The target is the Transcription regulator AsnC/Lrp ligand binding domain-containing protein from the TACK group, possibly a single domain of it, with the sequence: MSIAFVLLNAELGAEGELLNQVKSIEHVKYVYVLYGAYDLVVKIEAPDSETLKKTISGQIRQLKNVRSTLTMTVIE

The site considered here combines a stretch of strand with neighbouring helices and a loop. The binder is a nanobody of 121 residues, whose starting sequence is: EVQLVESGGGLVQAGGSLRLSCAASGRTSNIDTTGWFRQAPGKERTFVARISSSGSSTYYADSVKGRFTISRDNAKNTVYLQMNSLKPEDTAIYYCAATVRLAPGIYRWYWGQGTQVTVSS

Here is the predicted structure of the unmutated complex.
Amino acid sequence: MSIAFVLLNAELGAEGELLNQVKSIEHVKYVYVLYGAYDLVVKIEAPDSETLKKTISGQIRQLKNVRSTLTMTVIE
Amino acid sequence: EVQLVESGGGLVQAGGSLRLSCAASGRTSNIDTTGWFRQAPGKERTFVARISSSGSSTYYADSVKGRFTISRDNAKNTVYLQMNSLKPEDTAIYYCAATVRLAPGIYRWYWGQGTQVTVSS
């Protein structure tokens, strides 16, 4: 089990769309809507580190309405 | 806590149809969205379709548009995936998932155990 938290900022005015787009992403466990520097934080729980990286790089970062991300991988 | 149980999977010939069901139990009143994902042998799990708790908003992956229809029966707390014009590439384990609103701005995902769909050529 590999875990990461990904902070996301949406394109201006696309915060609601970004939240809905995350619902199409595998391995998402929790989403928190935030106030401040970021709009969302997403907790991802993947079976292994390779799947975790593919989810973040191949799905999260490829979302149309994502302006920026910050990834924090949990170290065991 | 929400539990999801899928049913309706099986073996079907190409061009055929199946209807999958996802029955939700537990604290179902806070379900925001329910949907389907699938995982083909040796592949990543991918999104198929989702429906809002009201039933008014649906969204489909491009690969299934026009062939699959997602619907819900709120009296039974059940979401359906009607799969028509099935192709061998639709062969996968189909997983139901629900997004539950725990509090304003806080969402949690719950997953079922999956149901096998096999489409023979």
């Amino acid at each position: 089990m590999s875990i990461a938290f990904v902070l996301l900022n949406a394109e201006l005015g696309a915060e609601g769309e970004l939240l809905n787009q995350v619902k199409s992403i595998e391995h998402v466990k929790y989403v928190y809507v935030l106030y401040g520097a970021y709009d969302l934080v997403v907790k991802i729980e993947a079976p292994d580190s390779e799947t975790l990286k593919k989810t973040i790089s191949g799905q999260i970062r490829q979302l149309k309405n994502v302006r920026s991300t910050l990834t924090m991988t949990v170290i065991e | 806590e929400v539990q999801l149980v899928e049913s309706g999977g099986g073996l079907v010939q190409a061009g055929g149809s199946l209807r999958l069901s996802c029955a939700a139990s537990g604290r179902t009143s806070n379900i925001d969205t329910t949907g389907w994902f699938r995982q083909a042998p040796g592949k990543e799990r991918t999104f198929v379709a989702r429906i809002s708790s009201s039933g008014s908003s649906t969204y489909y992956a491009d690969s299934v548009k026009g062939r699959f229809t997602i619907s819900r029966d709120n009296a039974k707390n059940t979401v359906y995936l009607q799969m028509n014009s099935l192709k061998p590439e639709d062969t996968a384990i189909y997983y139901c998932a629900a997004t539950v609103r725990l509090a304003p701005g806080i969402y949690r995902w719950y997953w079922g155990q999956g149901t096998q769909v096999t489409v023979s050529s």

Numbering is sequential along each chain and follows no antibody scheme. The site comprises the target's helical residues L19, N20, V22 to S24, T51 and K54, its loop from I25 to V28, and its strand from K29 to V33. All structures and outcomes are computed, and none is confirmed by experiment.

The starting design has no reliably predicted position on the target, so the partners of its CDR3 tryptophan replaced in W109->T are unknown. With this change, predicted binding goes down. The variant cannot be placed either, although the loss of a large aromatic surface is a plausible cost.

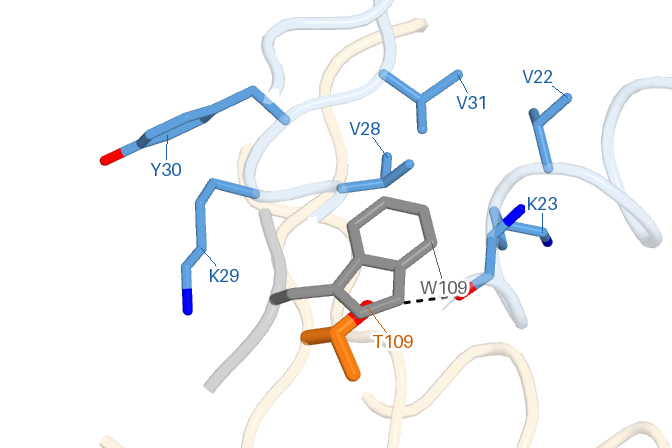
W109->T beside target V22, K23 and V28 to V31, with the old side chain gray, the new one orange and target residues blue. Throughout, dashed lines are the polar contacts of just the one model drawn; the discussion ignores those that don't recur across predictions.

Y59->S trades a CDR2 tyrosine, likewise without assignable contacts, for a small hydroxyl side chain. In a word, the prediction is worse. The binder's position remains uncertain, and no contact accounts for the decline.

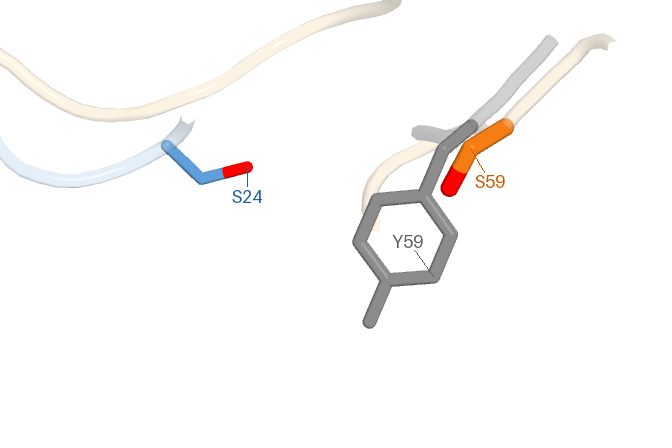
Y59->S beside target S24.

Y107->F removes the hydroxyl from a CDR3 tyrosine of the starting design. The modelled binder appears to hold the target about as tightly, and the change is not kept. No dependable pose emerges, so this only tentatively suggests that the hydroxyl matters little.

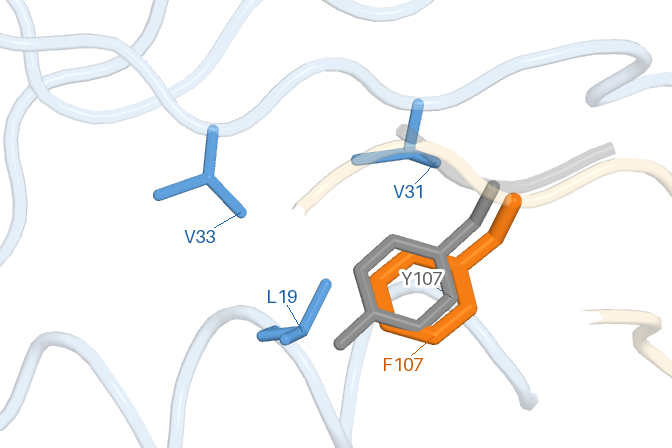
Y107->F with target L19, V31 and V33.

G105->R + I106->P alters adjacent CDR3 residues whose partners are also undefined. Computed binding falls, with the placement still unresolved. Arginine adds bulk and charge, while proline restricts the backbone and removes its amide hydrogen, so either could be responsible.

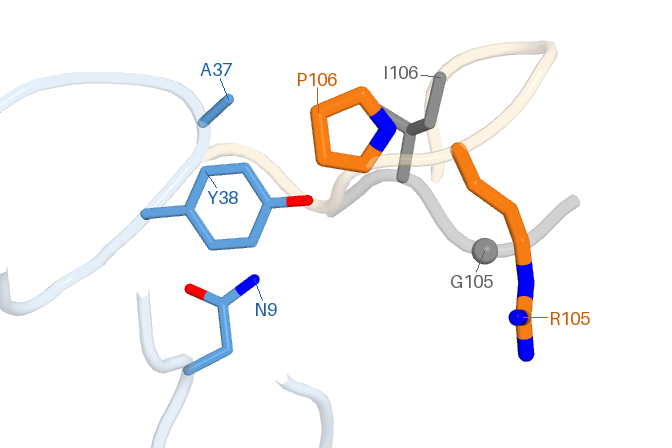
G105->R + I106->P near target N9, A37 and Y38, with the old binder laid onto the new pose.

Y59->N returns to the starting design's CDR2 tyrosine, this time with an amide. The predicted result is again worse. Although there is no trustworthy pose to inspect, the serine and asparagine results together suggest that small polar side chains suit this position poorly.

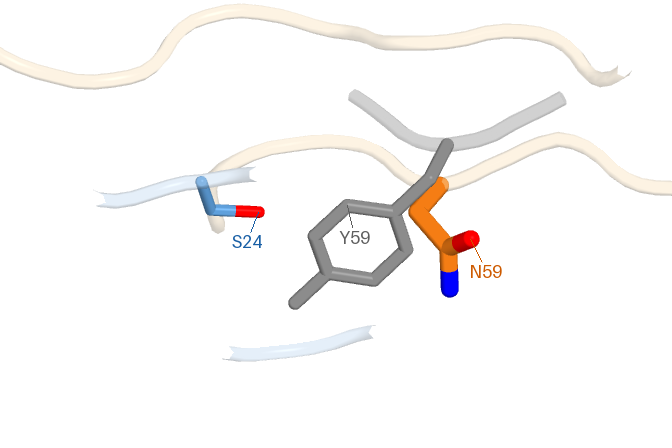
Y59->N beside target S24.

T99->V replaces the hydroxyl of a CDR3 threonine, of unknown contacts, with a methyl group. The binder is predicted to hold the target far more tightly, and this becomes the best design so far. It now has a well-defined pose, with CDR3 running along the target's strand, yet V99 only grazes target K23. Direct contact hardly explains the gain; valine may instead help CDR3 adopt a suitable shape.

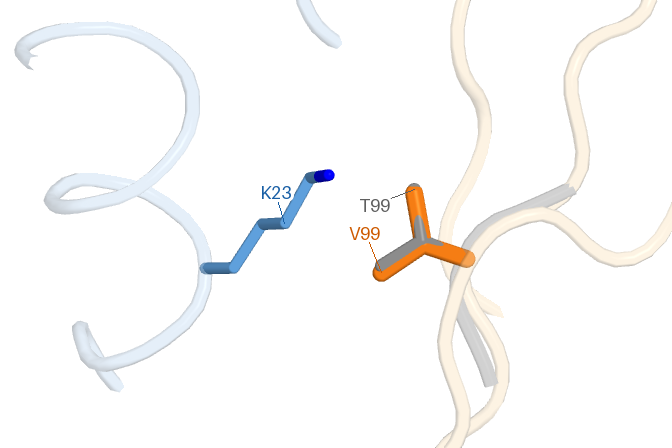
T99->V beside target K23.

In this new background, Y107->R replaces a CDR3 tyrosine that rests against target L19 and shares a backbone hydrogen bond with target V31. Predicted binding drops sharply, and the pose becomes uncertain. Arginine could in principle make the same backbone bond, so the likelier problem is a charged, flexible side chain where a ring covered a nonpolar surface.

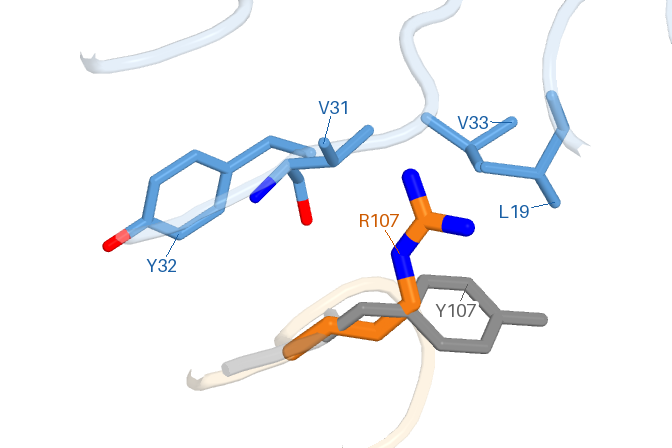
Y107->R laid onto the earlier design's pose, with target L19 and V31 to V33.

D32->V + R108->K changes two loops together. In CDR1, D32 forms a salt bridge with target K23; in CDR3, R108 packs against and hydrogen bonds to target Y30, close to the like charge of target K29. The computed verdict is worse. K108 retains both interactions with Y30, whereas V32 scarcely reaches K23. The lost salt bridge is therefore the likelier cause, though neither change is tested alone.

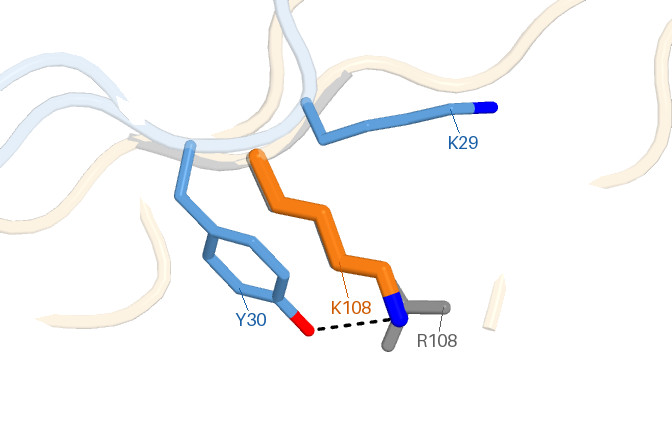
R108->K with target K29 and Y30.

R50->Y replaces a CDR2 arginine that lies against target K23 and hydrogen bonds to target S24 and the backbone of target N20. The modelled binder appears to bind far less tightly and loses its defined placement. A rigid tyrosine probably cannot reproduce the reach and hydrogen bond donors that arginine offers this polar helix surface.

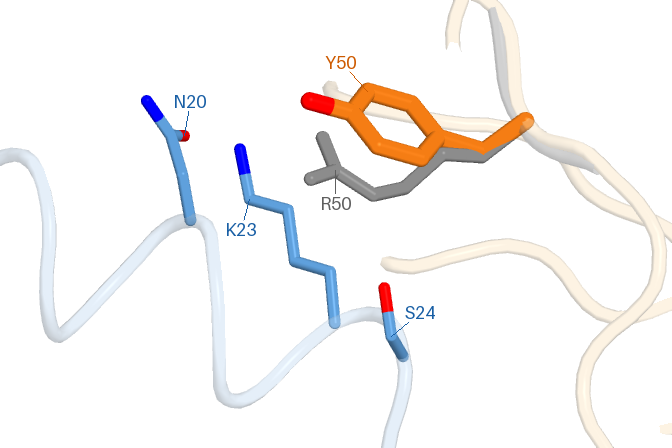
R50->Y laid onto the earlier design's pose, with target N20, K23 and S24.

T33->I changes a CDR1 threonine that both touches and hydrogen bonds to target K23. Expected binding goes down steeply, and no reliable pose remains. Isoleucine lacks the hydroxyl but is also larger, so crowding beside the helix could explain the result as readily as the missing bond.

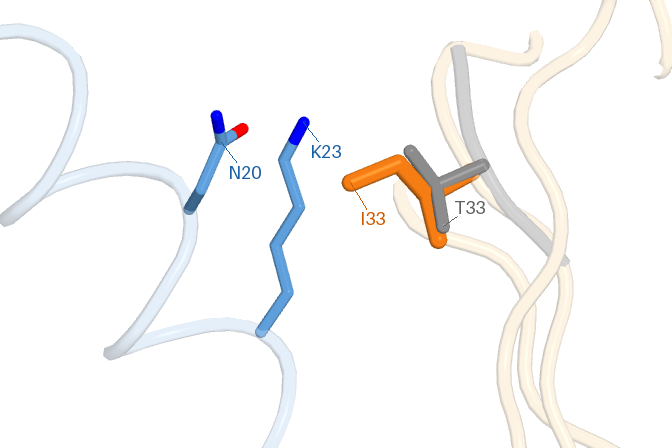
T33->I laid onto the earlier design's pose, with target N20 and K23.

R108->W alters only the CDR3 arginine that contacts target Y30 and sits near target K29. The prediction is better, and W108 joins V99 in the best design so far. Tryptophan gives up the hydrogen bond to Y30 but packs against both Y30 and K29. It probably relieves repulsion between positive charges while offering a broad ring to the tyrosine and the lysine's hydrocarbon stem.

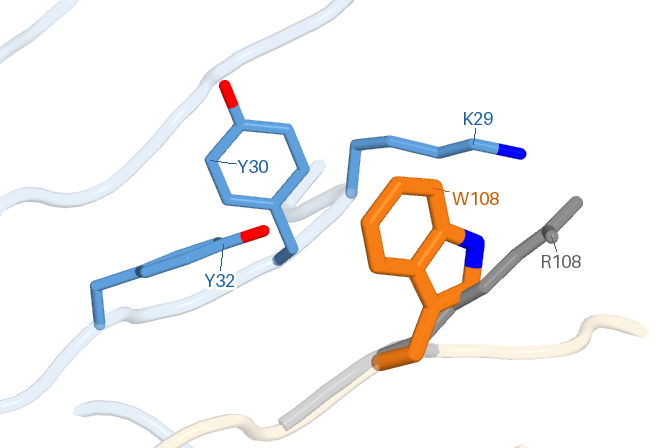
R108->W with target K29, Y30 and Y32.

Y59->I + G105->S replaces a CDR2 tyrosine that merely brushes target S24 and a CDR3 glycine whose backbone hydrogen bonds to that of target V33. The binder is predicted to bind far more tightly, and both changes are carried forward. S105 keeps the backbone bond and adds packing against V33, while I59 makes no consistent target contact. The added packing is a plausible contributor, but an indirect effect of I59 cannot be separated from it. Binder T33 also loses its hydrogen bond to target K23, which suggests that this bond is dispensable and that bulk is the trouble with isoleucine at position 33.

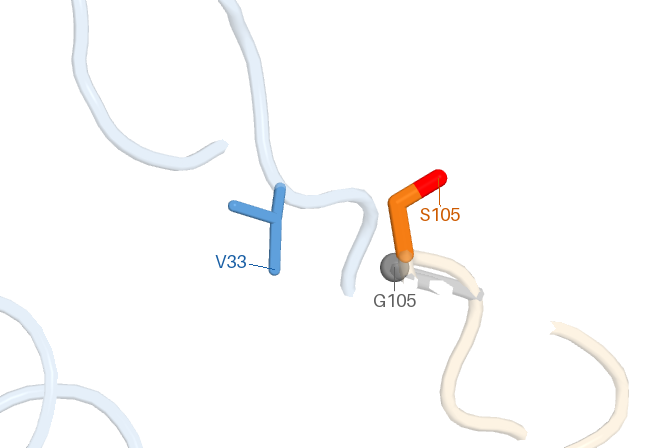
G105->S beside target V33.

Y107->G removes a CDR3 side chain that now lies against target L19 and V33, at a position still paired through its backbone with target V31. Computed binding falls heavily, and the binder can no longer be placed with confidence. Glycine presumably leaves the nonpolar patch uncovered and loosens the segment that pairs with the strand.

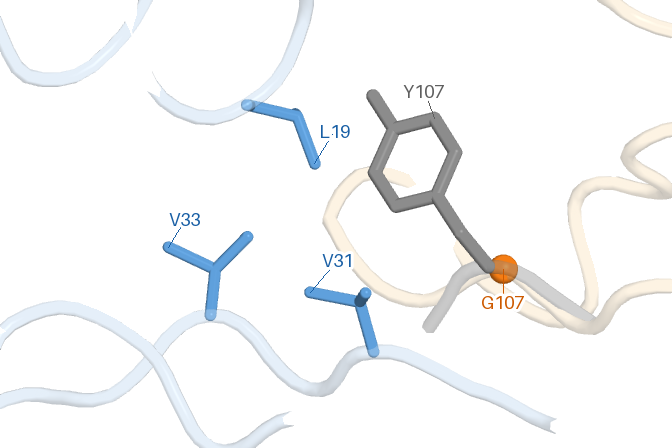
Y107->G laid onto the earlier design's pose, with target L19, V31 and V33.

R50->L revisits the CDR2 arginine, which at this stage hydrogen bonds to target N20 and S24 and packs against target N20 and K23. The predicted outcome is far worse, with no settled pose. Leucine's side chain can pack but cannot hydrogen bond, which, alongside the tyrosine result, implies that bulk alone is no substitute for arginine's long reach and polar tip.

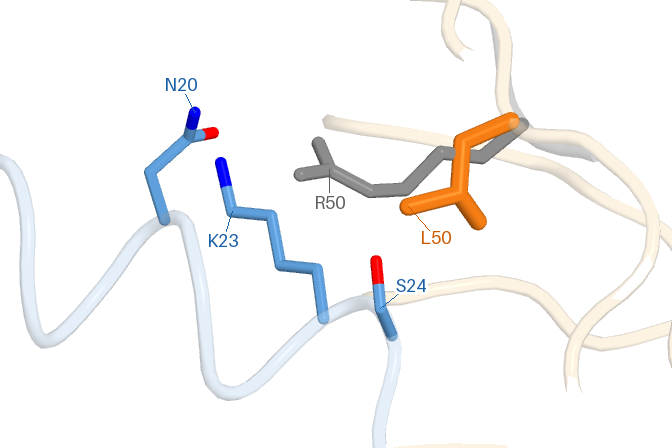
R50->L laid onto the earlier design's pose, with target N20, K23 and S24.

W109->Y exchanges one aromatic residue for another in CDR3. The tryptophan nestles among target V22, K23 and V28 to V31, and its backbone hydrogen bonds to that of target K29. In the prediction, the binder holds far less tightly, and its position becomes doubtful. Tyrosine's single ring is probably too small to span the helix and strand, a reading consistent with the earlier decline on introducing threonine.

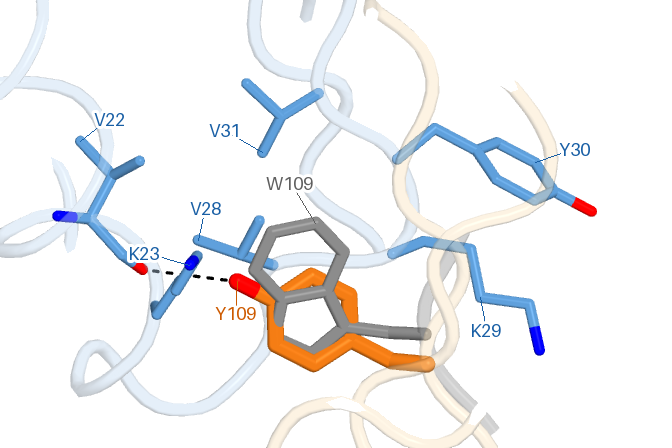
W109->Y with target V22, K23 and V28 to V31.

Y107->E puts a carboxylate in place of the CDR3 ring that covers target L19 and V33. Predicted binding goes down greatly, leaving no dependable pose. Since either charge, or removal of the side chain, is costly, whereas phenylalanine is neutral in the starting background, the nonpolar ring seems to be what matters.

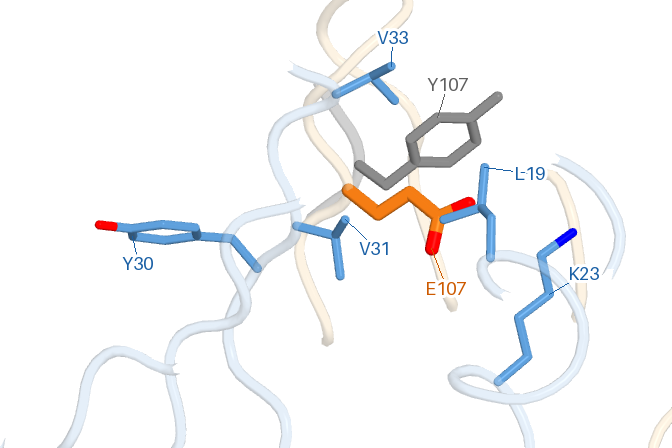
Y107->E laid onto the earlier design's pose, with target L19, K23, Y30, V31 and V33.

The best design overall carries Y59->I + T99->V + G105->S + R108->W. It has a confidently modelled interface and is predicted to bind far better than the starting design. Its sequence is: EVQLVESGGGLVQAGGSLRLSCAASGRTSNIDTTGWFRQAPGKERTFVARISSSGSSTIYADSVKGRFTISRDNAKNTVYLQMNSLKPEDTAIYYCAAVVRLAPSIYWWYWGQGTQVTVSS

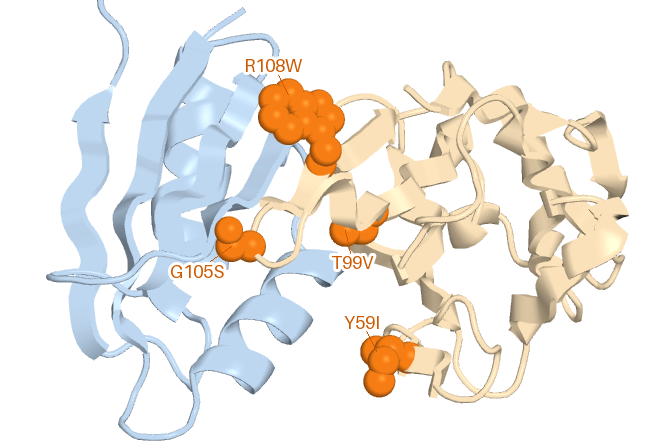
The whole final complex, with the target pale blue, the binder pale orange and the side chains that differ from the start as orange spheres.

Taken together, the predictions favor a binder whose CDR3 pairs with the target's strand, through backbone hydrogen bonds from binder S105, Y107 and W109 to target V33, V31 and K29 respectively. Large nonpolar side chains accompany this pairing: an aromatic ring at 107 over target L19 and V33, tryptophan at 109 between helix and strand, and tryptophan in preference to arginine at 108 beside target K29. Binder I106 also rests on target Y32. Valine is favored at 99, and isoleucine at 59 with serine at 105 as a pair, although V99 and I59 make little or no direct contact.

Against the helix, the predictions favor polar binder residues: arginine at 50 for target N20 and S24, and a compact threonine at 33 and probably aspartate at 32 for target K23. The framework extends the modelled interface, though no variant tests its contribution. Binder F37 and F47 meet target S24, binder F37, R45 and W111 lie against the target's loop, and binder E44 forms a salt bridge with target K54. The binder changes to avoid, on these predictions, are charge or loss of the ring at 107, a smaller residue at 109, a hydrophobic or aromatic replacement at 50, added nonpolar bulk at 33 and, less certainly, small polar residues at 59 or arginine at 105 combined with proline at 106.